# Editing a minibinder against Immunity protein 26

The starting design is a helical minibinder of 63 residues that sits against Immunity protein 26, from Gammaproteobacteria, mainly through its first and fourth helices.

Target sequence (possibly one domain): MELPTTNMLRQVPYRKRLKVGDVFRLAYPENKFIFGQIISLSASVGGFDNCIKIYIYDFITNDAENLVNLSSKKLMCEPLFVNRLGFSRGYMPIIANMHLPDSSCADEWCFYDVPFKKYLDENGIELTKPKQNIGTWGLSNYLVLDDLISKKLDLPLVDD

Starting design: MKTYTKEQVYAIVANYAKVNALEYVREALAKNPSGEFTREEIEEILSKAFPKKAVRKLLYILL

Helix 1 lies along the target's G46–F48 loop and L139, while helix 4 meets P4, N83, L143 and the acidic C-terminus. All structures and binding outcomes here are computed, not measured. Each round edits the parent sequence, the best design so far.

## Round 1: I12→E and R56→F

Binder I12 rests against target F48, and binder R56 against target P4. From what the model says, these edits likely diminish binding greatly. No reliable pose emerges. A carboxylate may suit the aromatic F48 poorly, but the two effects cannot be separated.

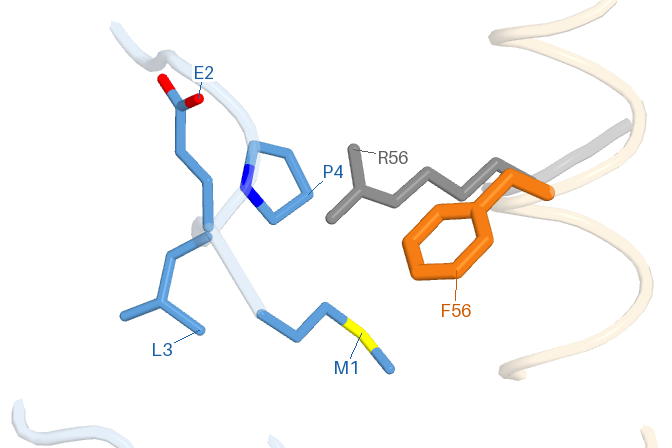
R56→F overlaid on the parent's pose near target M1, E2 and P4, with the old side chain gray, the new one orange and target residues blue. Each close-up shows one of several predicted models, with close polar atoms joined by dashes; some don't hold up in repeat predictions, and the text doesn't count them.

## Round 2: Q8→Y and A11→G

Binder Q8 hydrogen-bonds to the backbone of target G46 and G47, while binder A11 touches G46, F48 and L139. With both edits introduced, predicted affinity falls steeply. The model cannot place the binder with confidence. Tyrosine may crowd the loop, and glycine may loosen the helix.

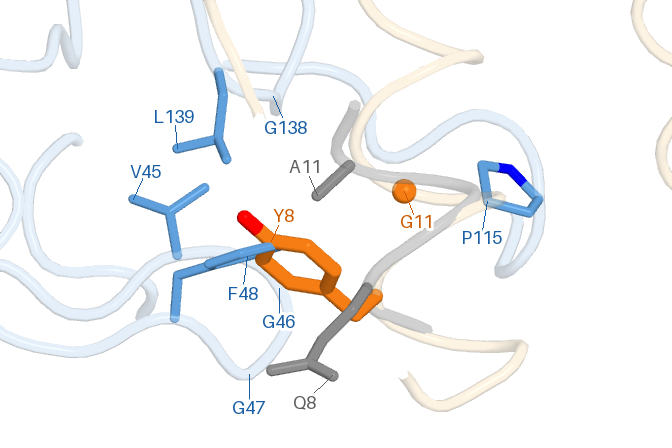
Q8→Y and A11→G overlaid on the parent's pose near target G46, F48 and L139.

## Round 3: N15→D

Binder N15 hydrogen-bonds to the backbone of target L139. Carrying aspartate, the binder is predicted to bind far worse than the parent sequence. Its placement is uncertain, perhaps because negative charge is unwelcome near a backbone carbonyl and target E78.

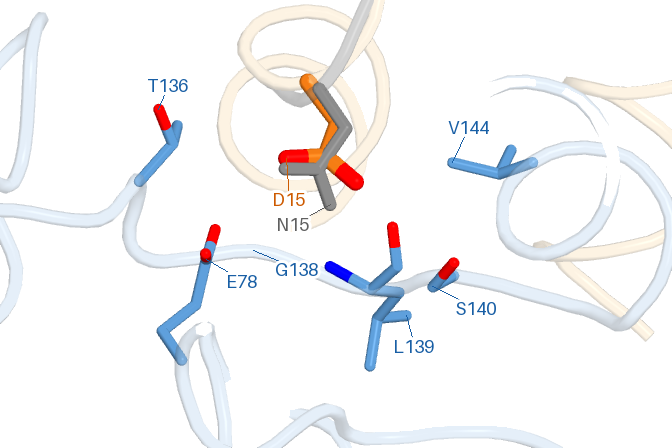
N15→D overlaid on the parent's pose near target E78, L139 and V144.

## Round 4: K57→W

Binder K57 touches target L143, forms a salt bridge with D147 and hydrogen-bonds through its backbone to N141. After the edit, predicted affinity is higher. W57 gives up both polar links but contacts target P4 and L143, suggesting that nonpolar surface is worth more here. Binder N15 also gains contact with T136 and V144. The variant becomes the parent sequence.

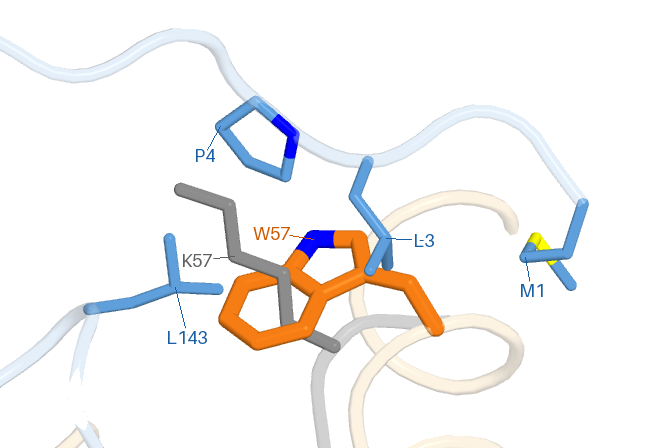
K57→W near target P4 and L143, with the old binder overlaid on the new pose.

## Round 5: A11→T

Binder A11 lies against target G46 and F48, with a backbone hydrogen bond to L139. Threonine lowers predicted affinity sharply. No dependable pose is found, and a branched side chain is probably too large for so close an approach.

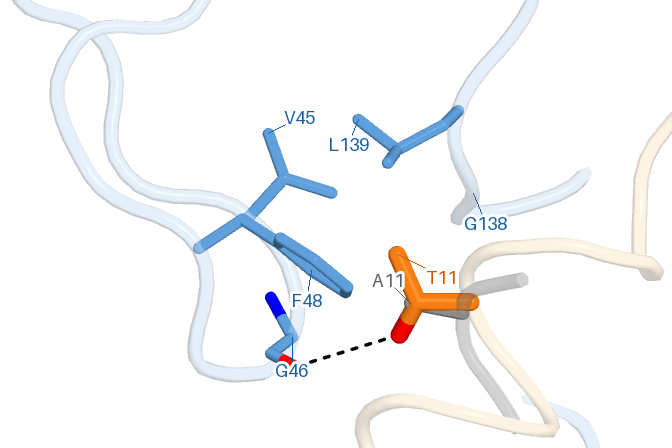
A11→T near target G46, F48 and L139.

## Round 6: I12→R

Binder I12 contacts target F48. From what the model says, arginine likely weakens binding severely. The complex cannot be modelled reliably. Both charged replacements have now appeared in much weaker predictions, suggesting that this position needs a hydrophobic side chain.

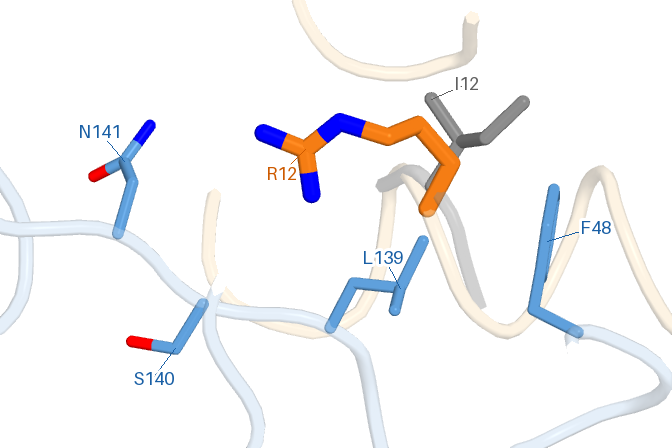
I12→R near target F48 and L139.

## Round 7: E7→R

Binder E7 touches target G46 and F116. With arginine introduced, predicted affinity falls. The pose is uncertain, and the parent's contacts, which include no salt bridge here, do not explain the loss.

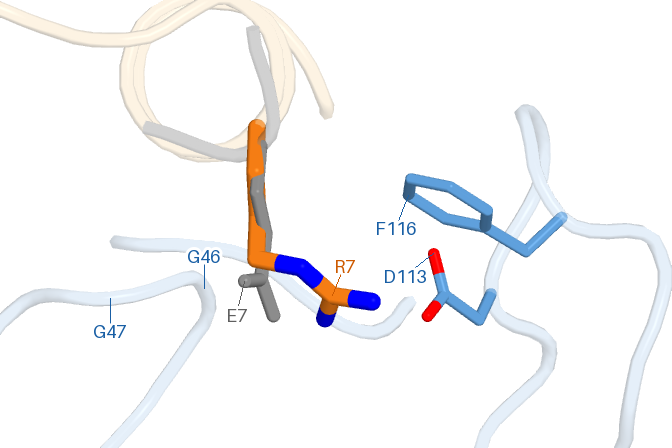
E7→R near target G46, D113 and F116.

## Round 8: Q8→Y

Binder Q8 lies against target G47 and F48 and hydrogen-bonds to the G47 backbone. Carrying tyrosine alone, the binder is expected to bind far worse than the parent sequence. Again no trustworthy pose emerges. The rigid ring probably cannot reproduce glutamine's fit against the loop.

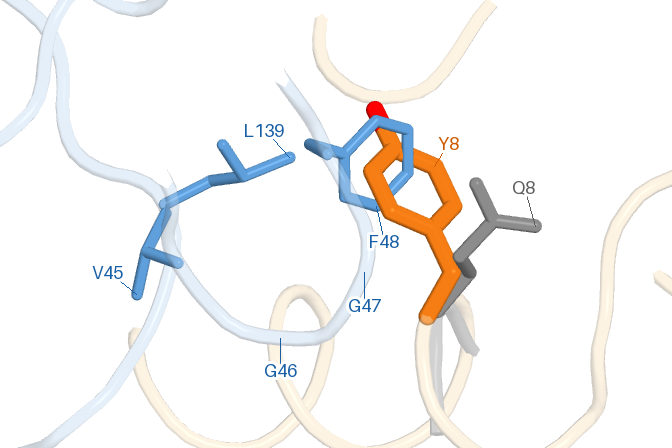
Q8→Y overlaid on the parent's pose near target G46, G47 and F48.

## Round 9: L22→Y and W57→I

Binder L22 touches target V114, and binder W57 touches P4 and L143. After these edits, predicted affinity is much higher. Y22 spans target V114 and P115, while I57 keeps L143 and restores the backbone bond to N141. Binder N15 gains a hydrogen bond to S140, and binder Y16 and K53 engage D147. Wider coverage by tyrosine and a closer fit by isoleucine may both contribute. Both edits are carried forward.

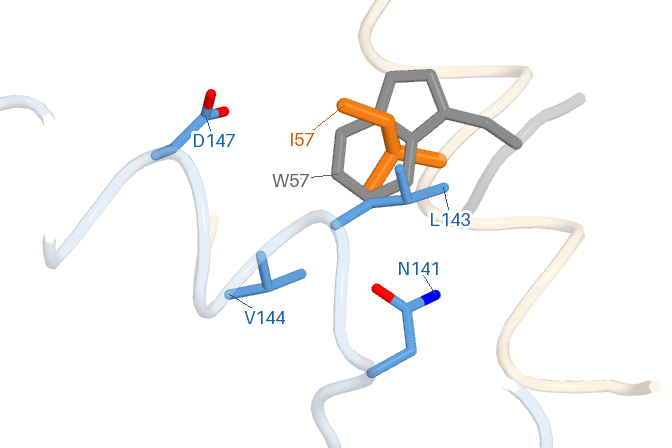
W57→I near target N141, L143 and D147, with the old binder overlaid on the new pose.

## Round 10: K53→R

Binder K53 forms a salt bridge with target D147 and a hydrogen bond to the V158 backbone. Arginine raises predicted affinity. R53 bonds to the backbone of target T5 and V158 and pairs with D160 instead. Its guanidinium group plausibly links the target's two ends better than lysine can. The edit joins the parent sequence.

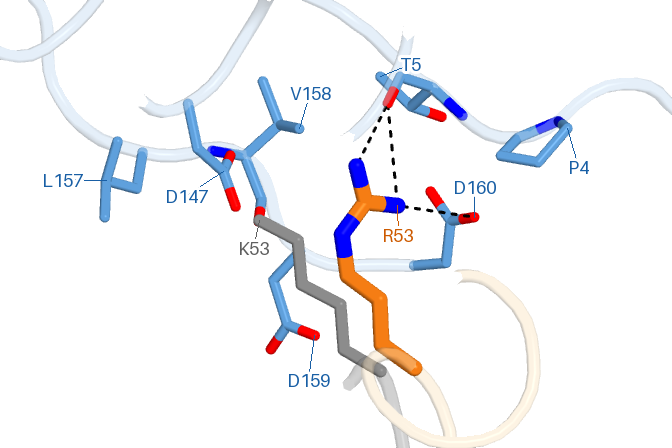
K53→R near target T5, D147, V158 and D160.

## Round 11: I57→L and L63→R

Binder I57 and L63 touch target L143 and L85, respectively. From what the model says, this pair likely diminishes binding greatly. L57 keeps the same contacts, but R63 loses L85 and sits near target R89, making charge repulsion a likely cause. Binder R53 also loses its links to T5 and D160.

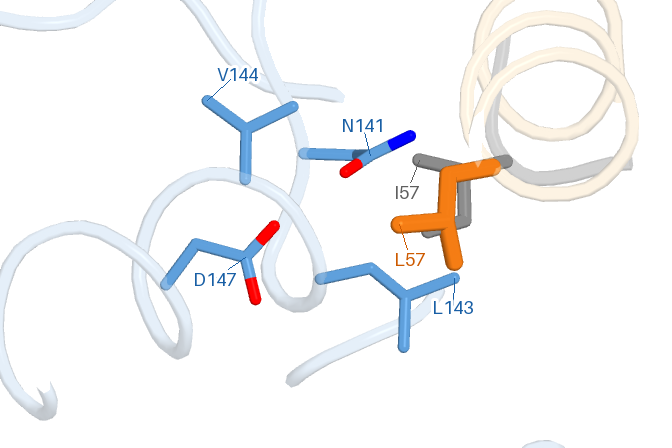
I57→L near target N141 and L143.

## Round 12: R53→F

Binder R53 bonds to target T5, V158 and D160. With phenylalanine introduced, predicted affinity drops steeply. F53 only grazes D160 and the binder shifts, probably because the ring offers neither charge nor hydrogen-bond donors.

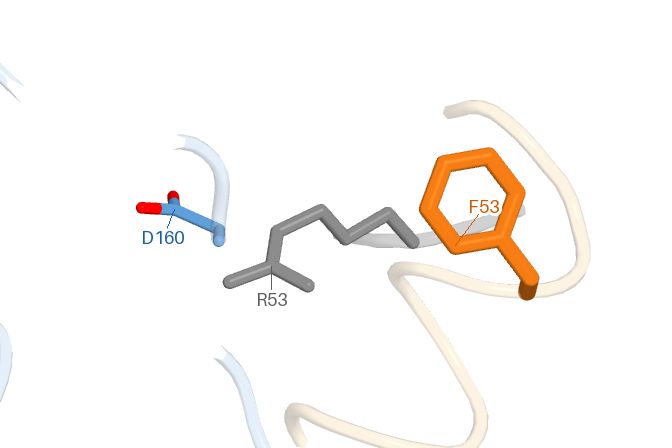
R53→F near target D160, with the old binder overlaid on the new pose.

## Round 13: R53→Q

The parent's R53 again links target T5 with the acidic tail. Carrying glutamine, the binder is predicted to bind far worse. Q53 touches target D159 and D160 but makes no hydrogen bond or salt bridge. Polarity alone seems insufficient without reach and positive charge.

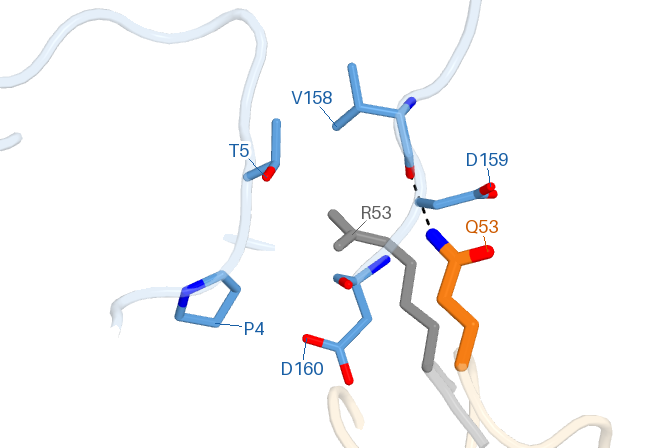
R53→Q near target T5, V158, D159 and D160.

## Round 14: I57→V and L63→M

Binder I57 meets target L143, while binder L63 meets L85 and bonds through its backbone to N83. After these edits, predicted affinity is lower. V57 keeps its partners, and M63 keeps L85 but loses the N83 bond. That loss or valine's smaller surface could be responsible.

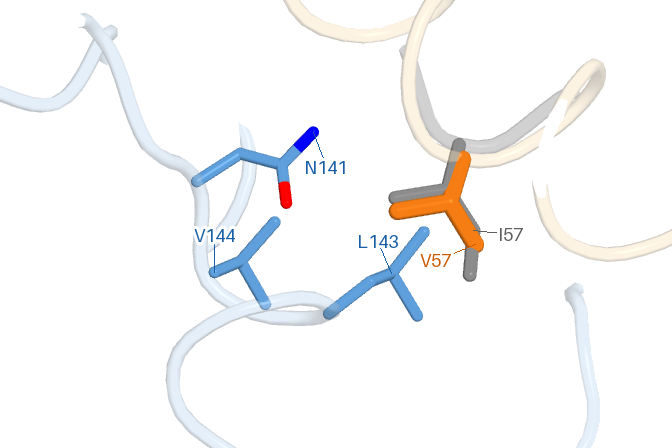
I57→V near target N141 and L143.

## Round 15: Y22→N and R56→F

Binder Y22 covers target V114 and P115. Binder R56 touches P4, bonds to the E2 backbone and pairs with D160. Together, the edits lower predicted affinity sharply. The model finds no secure placement, plausibly because one edit removes nonpolar cover and the other a complementary charge.

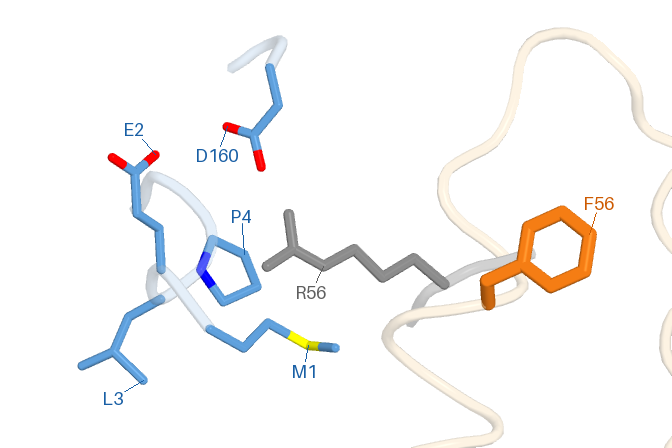
R56→F overlaid on the parent's pose near target E2, P4 and D160.

## Round 16: N15→H and Y60→A

Binder N15 bonds to the target L139 backbone and touches V144, while binder Y60 contacts P4, L85, R89 and L143. From what the model says, these edits likely enhance binding. H15 trades the hydrogen bond for contact with target T136 and keeps V144. A60 retains only its backbone bond to N83, but binder R53 gains P4 and a salt bridge with D147, and binder R56 reaches M1. Removing the ring may let helix 4 settle better, though neither edit is tested alone. Both are carried forward.

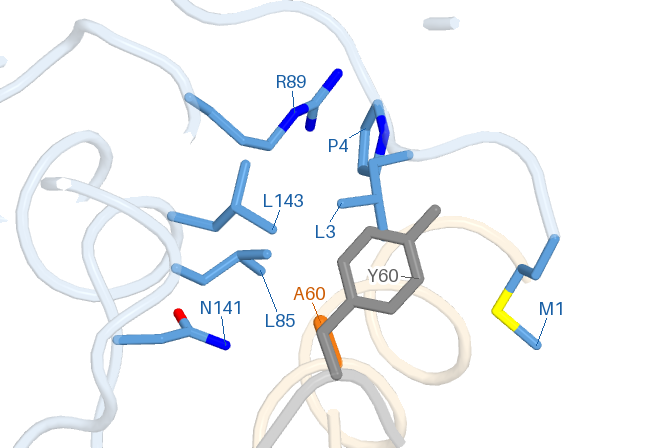
Y60→A near target P4, L85, R89 and L143.

## Round 17: Q8→K and Y16→M

Binder Q8 hydrogen-bonds to target G46 and G47, while binder Y16 touches V144 and bonds to D147. With these edits introduced, predicted affinity falls steeply. K8 still touches G47 and F48 but makes no hydrogen bonds, M16 has no stable partner, and the pose shifts. The lost bonds probably help hold helix 1 in place.

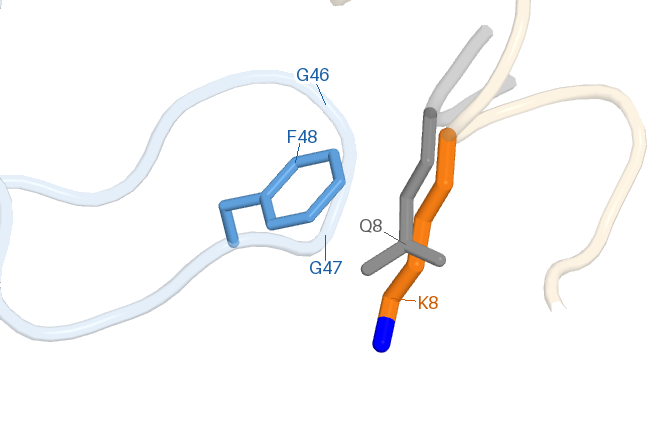
Q8→K near target G46, G47 and F48.

## The resulting design

The best design comes from round 16 and carries N15→H, L22→Y, K53→R, K57→I and Y60→A. Its interface is modelled with confidence, and it is predicted to bind far better than the start.

Final sequence: MKTYTKEQVYAIVAHYAKVNAYEYVREALAKNPSGEFTREEIEEILSKAFPKRAVRILLAILL

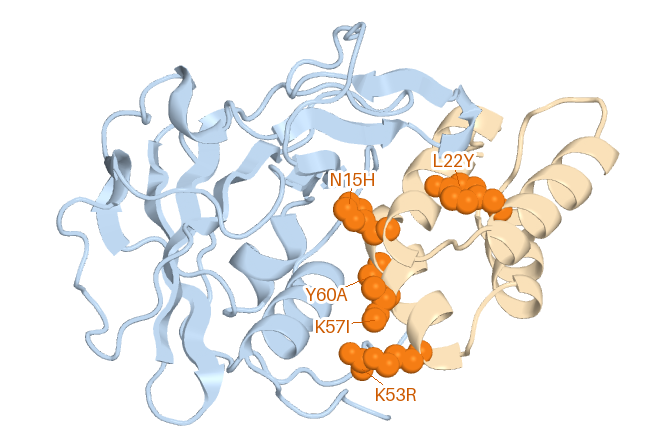
The final complex, with the target pale blue, the binder pale orange and side chains that differ from the start as orange spheres.

## What this target wants

Along the target's G46–F48 loop, the predictions favor keeping binder E7, a hydrogen-bonding glutamine at 8, a small alanine at 11 and a hydrophobic residue at 12. They also favor arginine at 53 for the acidic C-terminal region and a nonpolar side chain at 57 against target L143.

Support for binder H15, Y16, Y22, R56, I57, A60 and L63 comes from paired edits and is less certain. It points to rings against target T136, V144, V114 and P115, positive charge near D160, and little bulk at 60.

The predictions disfavor added bulk at binder positions 8 and 11, charge at 12, an acid at 15, neutral residues at 53 and, tentatively, positive charge at 63 beside target R89.